Biochemist: The target is protein FAR1-RELATED SEQUENCE 3-like, from Nicotiana tomentosiformis.

Target sequence: MLSDRGVNLTYMQAWRAKEKALEVLRGHPTDSYSCLPSYLYILEKTYPGSVVKLQKTEDDCFLYAFVALSMSIKGWEHCRPVLVVDGTFLKSAYRGIMLTTSTMDAIGSILPLAYAVVDLENDTSWKWFFVQFKQAYDKKPNMCVVSDQNESILKATSTVYTGMPHYA

Starting minibinder: SMEALFNEKTSEAKSLLSQLSGEALEEYKKVYDTIKEIALDALKKGNEIITKSALFFMVDFIRDAVENQ

A model of the two together, with the target as the first chain:
């Protein structure tokens, strides 16, 4: 009973954190690379238990970032074992790909689970994403993936989660 | 100065908090307290990037909660 009210607040905070991360990436006034690491640090300290990963190139430039907030990790317990997976171009000043996973609760409301920013949507970036995702979210019984027809997603989920069905 | 920015943004965040009630106030008060401590620690260490990021994140996050009541 009390879990329903807690889940609603979790949805609000997770959704707002995702939207604020997008604002930092899209509309950074001076330098999006210098702001994103500090934003991720603040996020991780604000929500202990979150999984935040940042990978840089050998030139110390940002390559990949991953976020799964603690409230989403806790909320996952109450959700359907369905991962909705997508990749989309970032539009504003930053040119990259946002990788996302979300799920649905029992009544069909969307809960964001994780998001990442990568350079390109390919086998390497999707595998990296799901390796981090597995650190944040344990596999559930009867868990499945829903996404567009994307070979890189299929490969990544098959490699990281053996035996998981994938639906288009 | 960074001390002036800290005072300005914490005051702004407190004003926004006063516009929330019930469970929202309780939850976002925790967010405010946590981020204020992060900002203060960064301020004492002279880390301007973290100080600014924490202060702007704090205000923006609470403002968004007020606007979406």
């Amino acid at each position: 009973m009390l879990s329903d009210r807690g889940v609603n607040l979790t949805y609000m905070q997770a959704w707002r954190a995702k939207e604020k991360a997008l604002e930092v990436l899209r509309g950074h006034p001076t330098d999006s690379y210098s702001c994103l690491p500090s934003y991720l640090y603040i996020l991780e300290k604000t929500y202990p238990g979150s999984v935040v990963k940042l990978q840089k190139t050998e030139d110390d430039c940002f390559l990949y970032a991953f976020v799964a907030l603690s409230m989403s990790i806790k909320g996952w317990e109450h959700c359907r074992p369905v991962l909705v997976v997508d990749g989309t171009f970032l539009k504003s000043a930053y040119r990259g790909i946002m990788l996302t996973t979300s799920t649905m609760d029992a009544i069909g409301s969307i809960l964001p689970l994780a998001y990442a920013v990568v350079d390109l949507e390919n086998d390497t970036s999707w595998k990296w994403f799901f390796v981090q995702f597995k650190q944040a979210y344990d596999k559930k019984p009867n868990m499945c993936v829903v996404s567009d027809q994307n070979e890189s997603i299929l490969k990544a989920t098959s490699t990281v989660y053996t035996g998981m069905p994938h639906y288009a | 100065s960074m001390e002036a920015l800290f005072n300005e943004k914490t005051s702004e965040a407190k004003s926004l908090l006063s516009q929330l009630s019930g469970e929202a106030l309780e939850e976002y008060k925790k967010v405010y307290d946590t981020i204020k401590e992060i900002a203060l620690d960064a301020l004492k260490k002279g880390n301007e990037i973290i100080t600014k990021s924490a202060l702007f994140f704090m205000v923006d996050f609470i403002r968004d909660a007020v606007e979406n009541q």

All structures and binding effects here are computed estimates, untested by experiment.

With the starting binder as our reference, what do you predict I38W plus F57R does to target engagement?

Structural biologist: Probably weakens it. In the reference, I38 on binder helix 2 rests against target K45, while F57 on helix 3 nestles among target Y39, I42 and L43. The mutant has no reliable pose. Arginine plausibly suits that hydrophobic patch poorly, but the bulky tryptophan could also be responsible. Neither is kept.

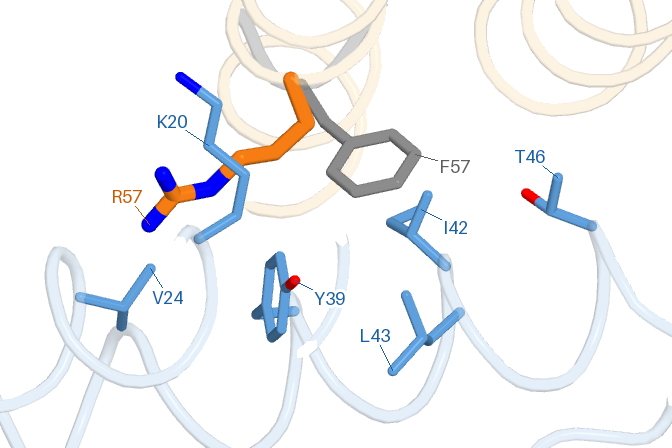
F57R laid onto the reference pose, with the old side chain gray, the new one orange, and target residues including Y39, I42 and L43 blue. Only one of the repeated predictions is pictured each time, with dashes for its possible hydrogen bonds; the text follows the consensus of the predictions, so the two can differ.

Biochemist: Does T34W with D60L tend to improve or spoil binding?

Structural biologist: It is predicted to spoil it, so the reference stands. Binder T34, on helix 2, grazes target K45 and T46, and D60, on helix 3, grazes target K20. Crowding or the loss of an acid near lysine might matter, but the mutant cannot be placed well enough to tell.

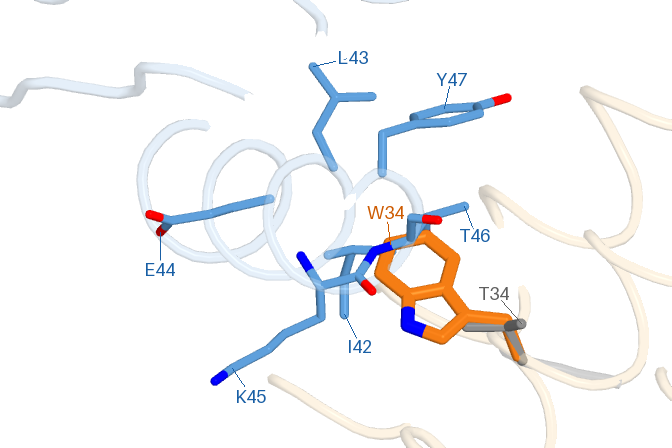
T34W laid onto the reference pose, near target K45, T46 and Y47.

Biochemist: Could D64W weaken the interaction, or might it help?

Structural biologist: It likely weakens it, so D64 stays. This helix 3 aspartate lies against target R16. The mutant's placement is uncertain, but a large aromatic ring may fit there less well than a small acid.

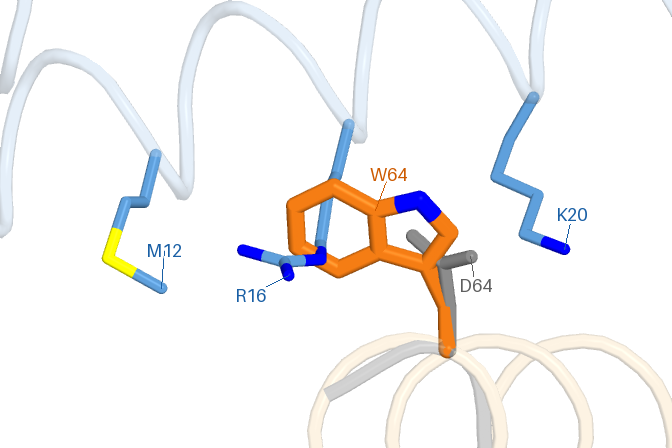
D64W laid onto the reference pose, with target M12, R16 and K20.

Biochemist: Is the interaction likely to be reinforced by T34L and A54V?

Structural biologist: No, likely undermined, and both are dropped. Binder T34 skims target K45 and T46, while A54 on helix 3 sits against target I42. The larger side chains may lack room, though there is no dependable pose to confirm that.

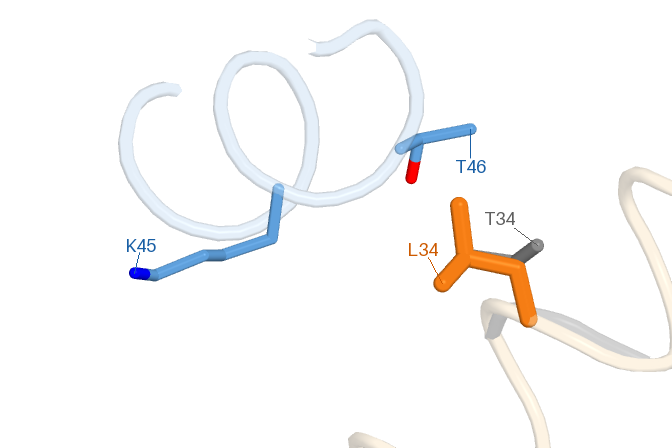
T34L laid onto the reference pose, beside target K45 and T46.

Biochemist: Give a verdict on S53E with F61V: tighter, looser or the same?

Structural biologist: Much tighter, by prediction, making this the new reference. On helix 3, S53 hydrogen-bonds to target S38, whereas the longer E53 leans on target I42. Binder F61 lies against target R16, whereas V61 only brushes target Y47. Binder F57 also gains contact with target T46. The helix may settle more favorably, but neither mutation can be credited alone.

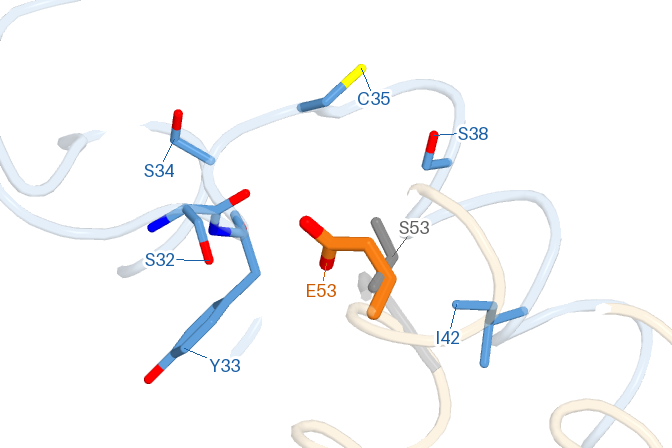
S53E, with target residues including C35, S38 and I42.

Biochemist: What's the binding verdict on D64E?

Structural biologist: Indifferent: no real change is expected, and D64 stays. Glutamate gives up the contact with target R16 and just reaches target M12. Since tryptophan fares worse here, retaining the charge or avoiding bulk may matter more than that particular contact.

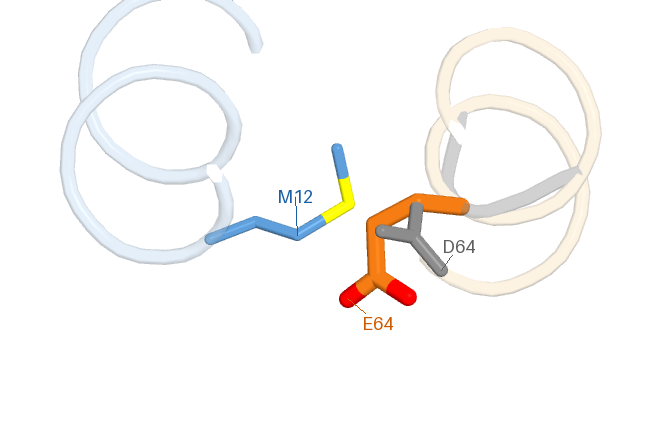
D64E near target M12, with the old binder laid onto the new pose.

Biochemist: Predict the consequence of I35N for target engagement.

Structural biologist: Probably stronger engagement, and N35 joins the reference. On helix 2, isoleucine simply rests against target T46, while asparagine hydrogen-bonds to it, suggesting that a polar partner suits this threonine. Binder V31 also gains contact with target T46, binder I38 reaches target I42, and binder E53 hydrogen-bonds to target S38. Binder A54 eases away from target I42.

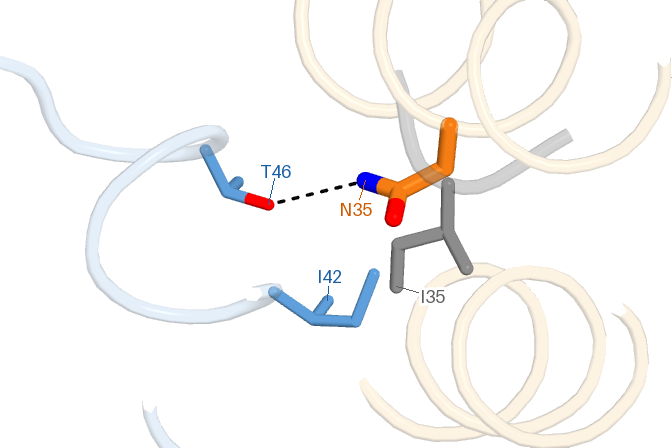
I35N, with target I42 and T46.

Biochemist: Does F56S tend to improve or spoil binding?

Structural biologist: It seems to do neither in the model, so F56 stays. Neither side chain at this helix 3 position keeps a consistent hold on the target. Binder E23 gains a salt bridge to target R5, without evident benefit.

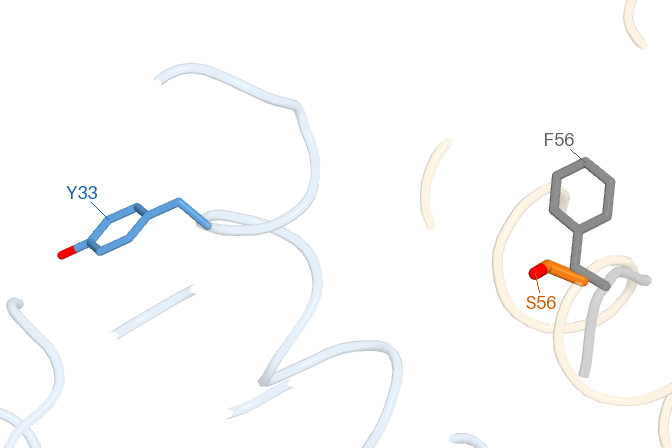
F56S, with target Y33.

Biochemist: Could A54Y with F57Q shift the interaction either way?

Structural biologist: It likely weakens it greatly, and neither is kept. Binder A54 lightly touches target I42, while F57 spans target Y39, I42, L43 and T46. No trustworthy pose emerges for the mutant. Glutamine may cover that patch poorly, and tyrosine may crowd the space that alanine occupies.

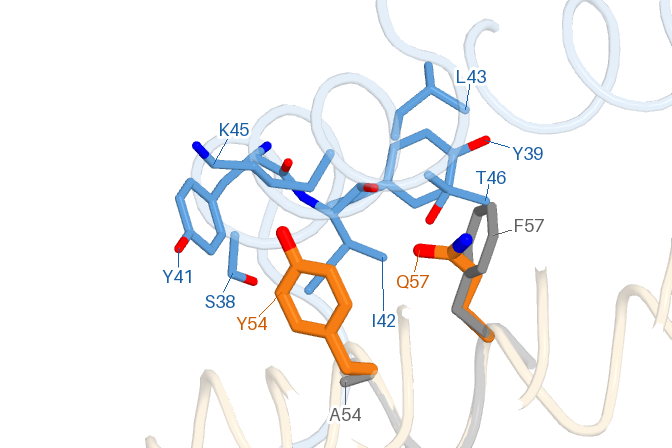
F57Q and A54Y laid onto the reference pose, with target residues including Y39, I42, L43 and T46.

Biochemist: Is the interaction likely to be reinforced by V31F, A54V and D60L together?

Structural biologist: No, likely badly undermined, so the reference holds. There, V31 on helix 2 meets target T46, binder A54 grazes target I42, and binder D60 lies against target R16. The mutant's contacts are unresolved. A54V and D60L each appear in an earlier unfavorable combination, which casts suspicion on both without isolating either.

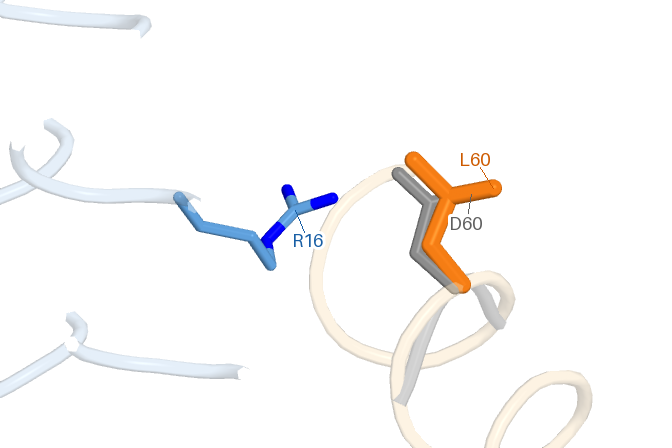
D60L laid onto the reference pose, beside target R16.

Biochemist: Your verdict on I38Y, V61L and D64W: tighter, looser or the same?

Structural biologist: Predicted to be much looser, so none carries forward. Binder Y38 keeps isoleucine's contacts with target I42 and K45 and adds a hydrogen bond to target Y41. Binder L61 brushes target R16 and Y47, where valine brushes Q13 and Y47. Binder W64 retains target M12 and adds W15. These contacts don't explain the decline, although D64W is also unfavorable alone.

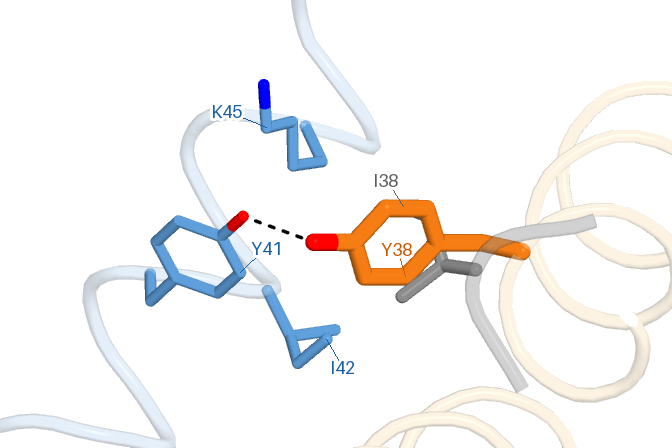
I38Y, with target Y41, I42 and K45.

Biochemist: What's the binding verdict on E27V, F56V and F57A?

Structural biologist: Unfavorable: far weaker predicted binding, and the reference stays. On helix 2, position 27 trades a glancing contact with target L9 for one with Q13, while binder position 56 still has no steady partner. Binder A57 merely skims target I42 and T46, leaving most of phenylalanine's patch. Binder E53 loses its hydrogen bond to target S38, though binder Y28, T34 and D64 gain contacts with target Q13, K45 and R16, respectively. Losing the F57 ring is a plausible cause, but it isn't isolated.

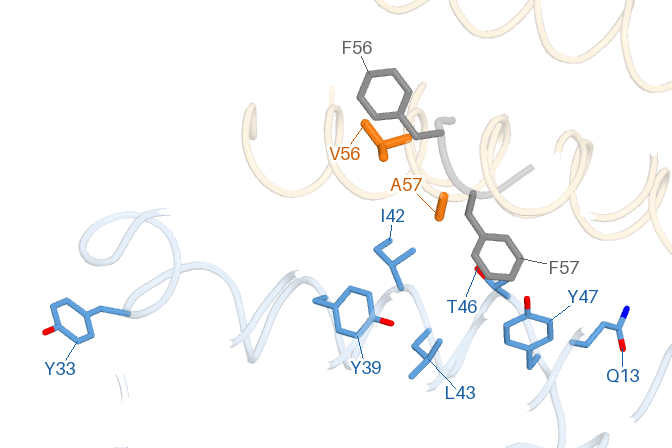
F57A and F56V, with target residues including Y33, Y39, I42, L43 and T46.

Biochemist: Predict what K52I does to target engagement.

Structural biologist: Probably no change, so K52 remains. This helix 3 lysine has no lasting target contact, and isoleucine only grazes target Y33, perhaps too lightly to matter.

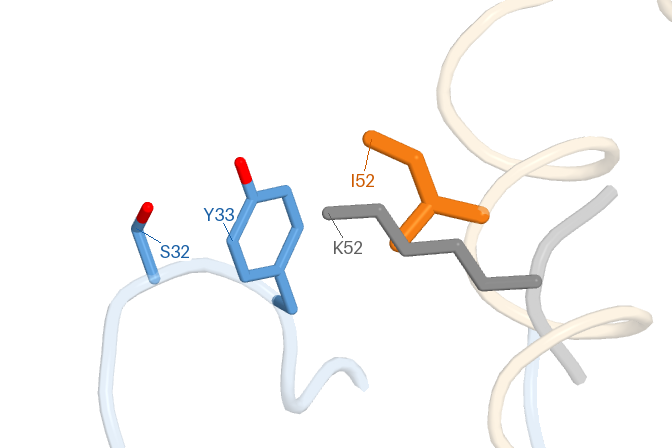
K52I, with target S32 and Y33.

Biochemist: Do I50M, F56S and V61F together tend to improve or spoil binding?

Structural biologist: They are predicted to improve it, and all three helix 3 mutations enter the reference. Flexible M50 keeps isoleucine's contacts with target S38 and Y41 and also reaches I42. Binder S56 hydrogen-bonds to target K20, where phenylalanine has no steady partner. The restored F61 lies across target R16, A17 and Y47, replacing valine's faint contacts with Q13 and Y47.

Elsewhere, binder E23, T34 and A54 settle against target L9, K45 and I42, respectively, while binder E53 lets go of target S38 and Y39. F56S alone looks neutral, so the gain may come from fuller packing at 50 or 61, or from the combination.

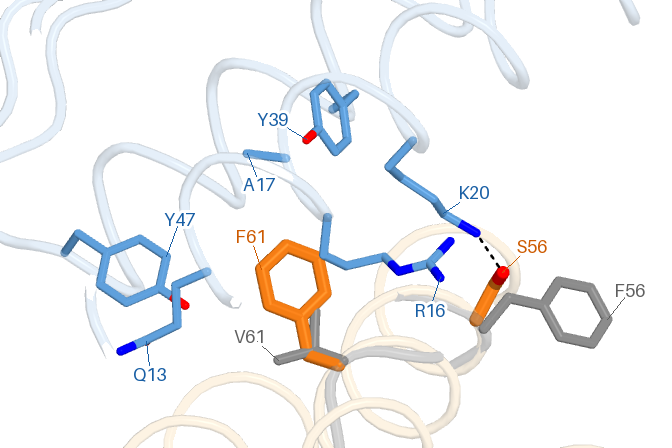
V61F and F56S near target R16, A17, K20 and Y47, with the old binder laid onto the new pose.

Biochemist: Could E27K, I49K and D64Q weaken the interaction, or strengthen it?

Structural biologist: They likely weaken it sharply, and all are dropped. Binder position 27 touches target L9 either way. On helix 3, K49 hydrogen-bonds to target S34, replacing isoleucine's light contacts with C35 and S38. Binder Q64 meets target M12 but loses aspartate's salt bridge to target R16, and binder A54 loses its packing against target I42. Each mutation makes the binder more positive, which may suit this lysine- and arginine-bearing surface poorly.

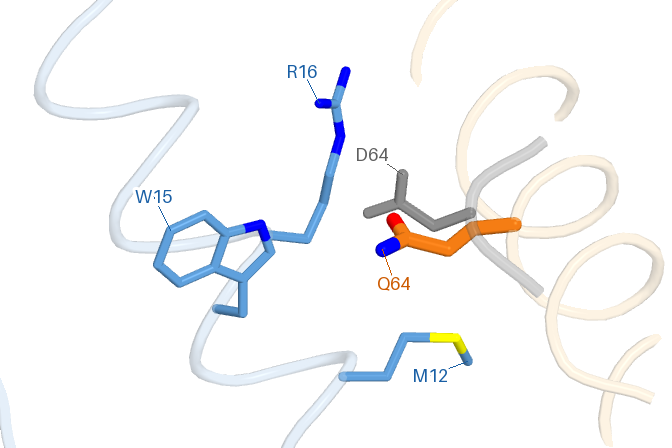
D64Q, with target M12, W15 and R16.

Biochemist: Is the interaction likely to be reinforced by E37K?

Structural biologist: No, likely left as is, and E37 stays. Neither residue at this helix 2 position makes steady contact with the target, which may be why the charge reversal is tolerated.

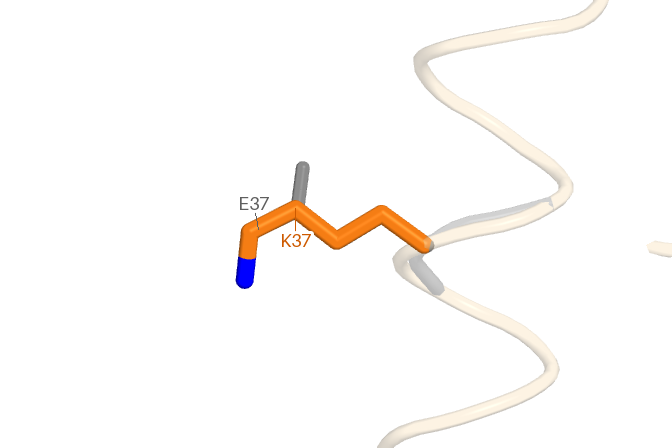
E37K, with no target residue close enough to be drawn.

Biochemist: Which design comes out best overall?

Structural biologist: The one carrying I35N, I50M, S53E and F56S, with position 61 back to phenylalanine. It is predicted to bind far better than the start, and its interface is modeled with confidence.

Final sequence: SMEALFNEKTSEAKSLLSQLSGEALEEYKKVYDTNKEIALDALKKGNEIMTKEALSFMVDFIRDAVENQ

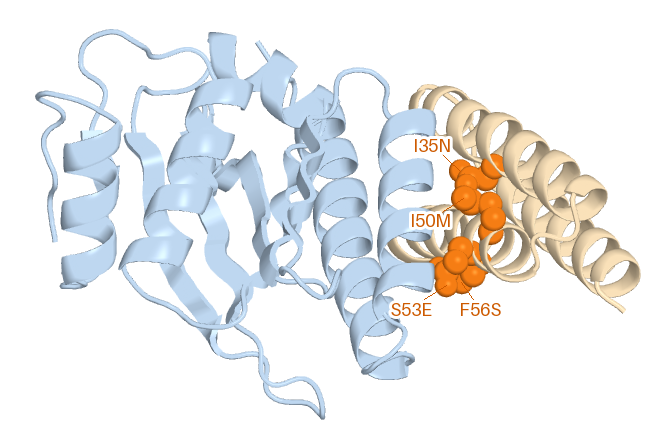
The whole final complex, with the target pale blue, the binder pale orange, and side chains that differ from the start as orange spheres.

Biochemist: What does this target want from a binder?

Structural biologist: The predictions favor a hydrophobic center with polar partners around it. Binder F57 covers target Y39, I42, L43 and T46, while binder I38, M50 and a small A54 surround target I42. Binder V31 and a hydrogen-bonding N35 meet target T46, and I35N is the only mutation predicted to help on its own. Binder F61 covers target R16, A17 and Y47, though valine there also appears in a favorable mutant. That same mutant introduces E53, whose own contribution is unclear.

Target R16 and K20 appear to suit acidic or polar partners: binder D64 forms a salt bridge with R16, while binder D60 and S56 engage K20, although D60 also sits near the like charge of target E23. Binder positions 37 and 52 seem tolerant.

The predictions argue against tryptophan at 64. With less certainty, because those mutations come only in combinations, they also disfavor replacing F57, enlarging positions 31, 34, 38 or 54, and removing the acids at 60 and 64.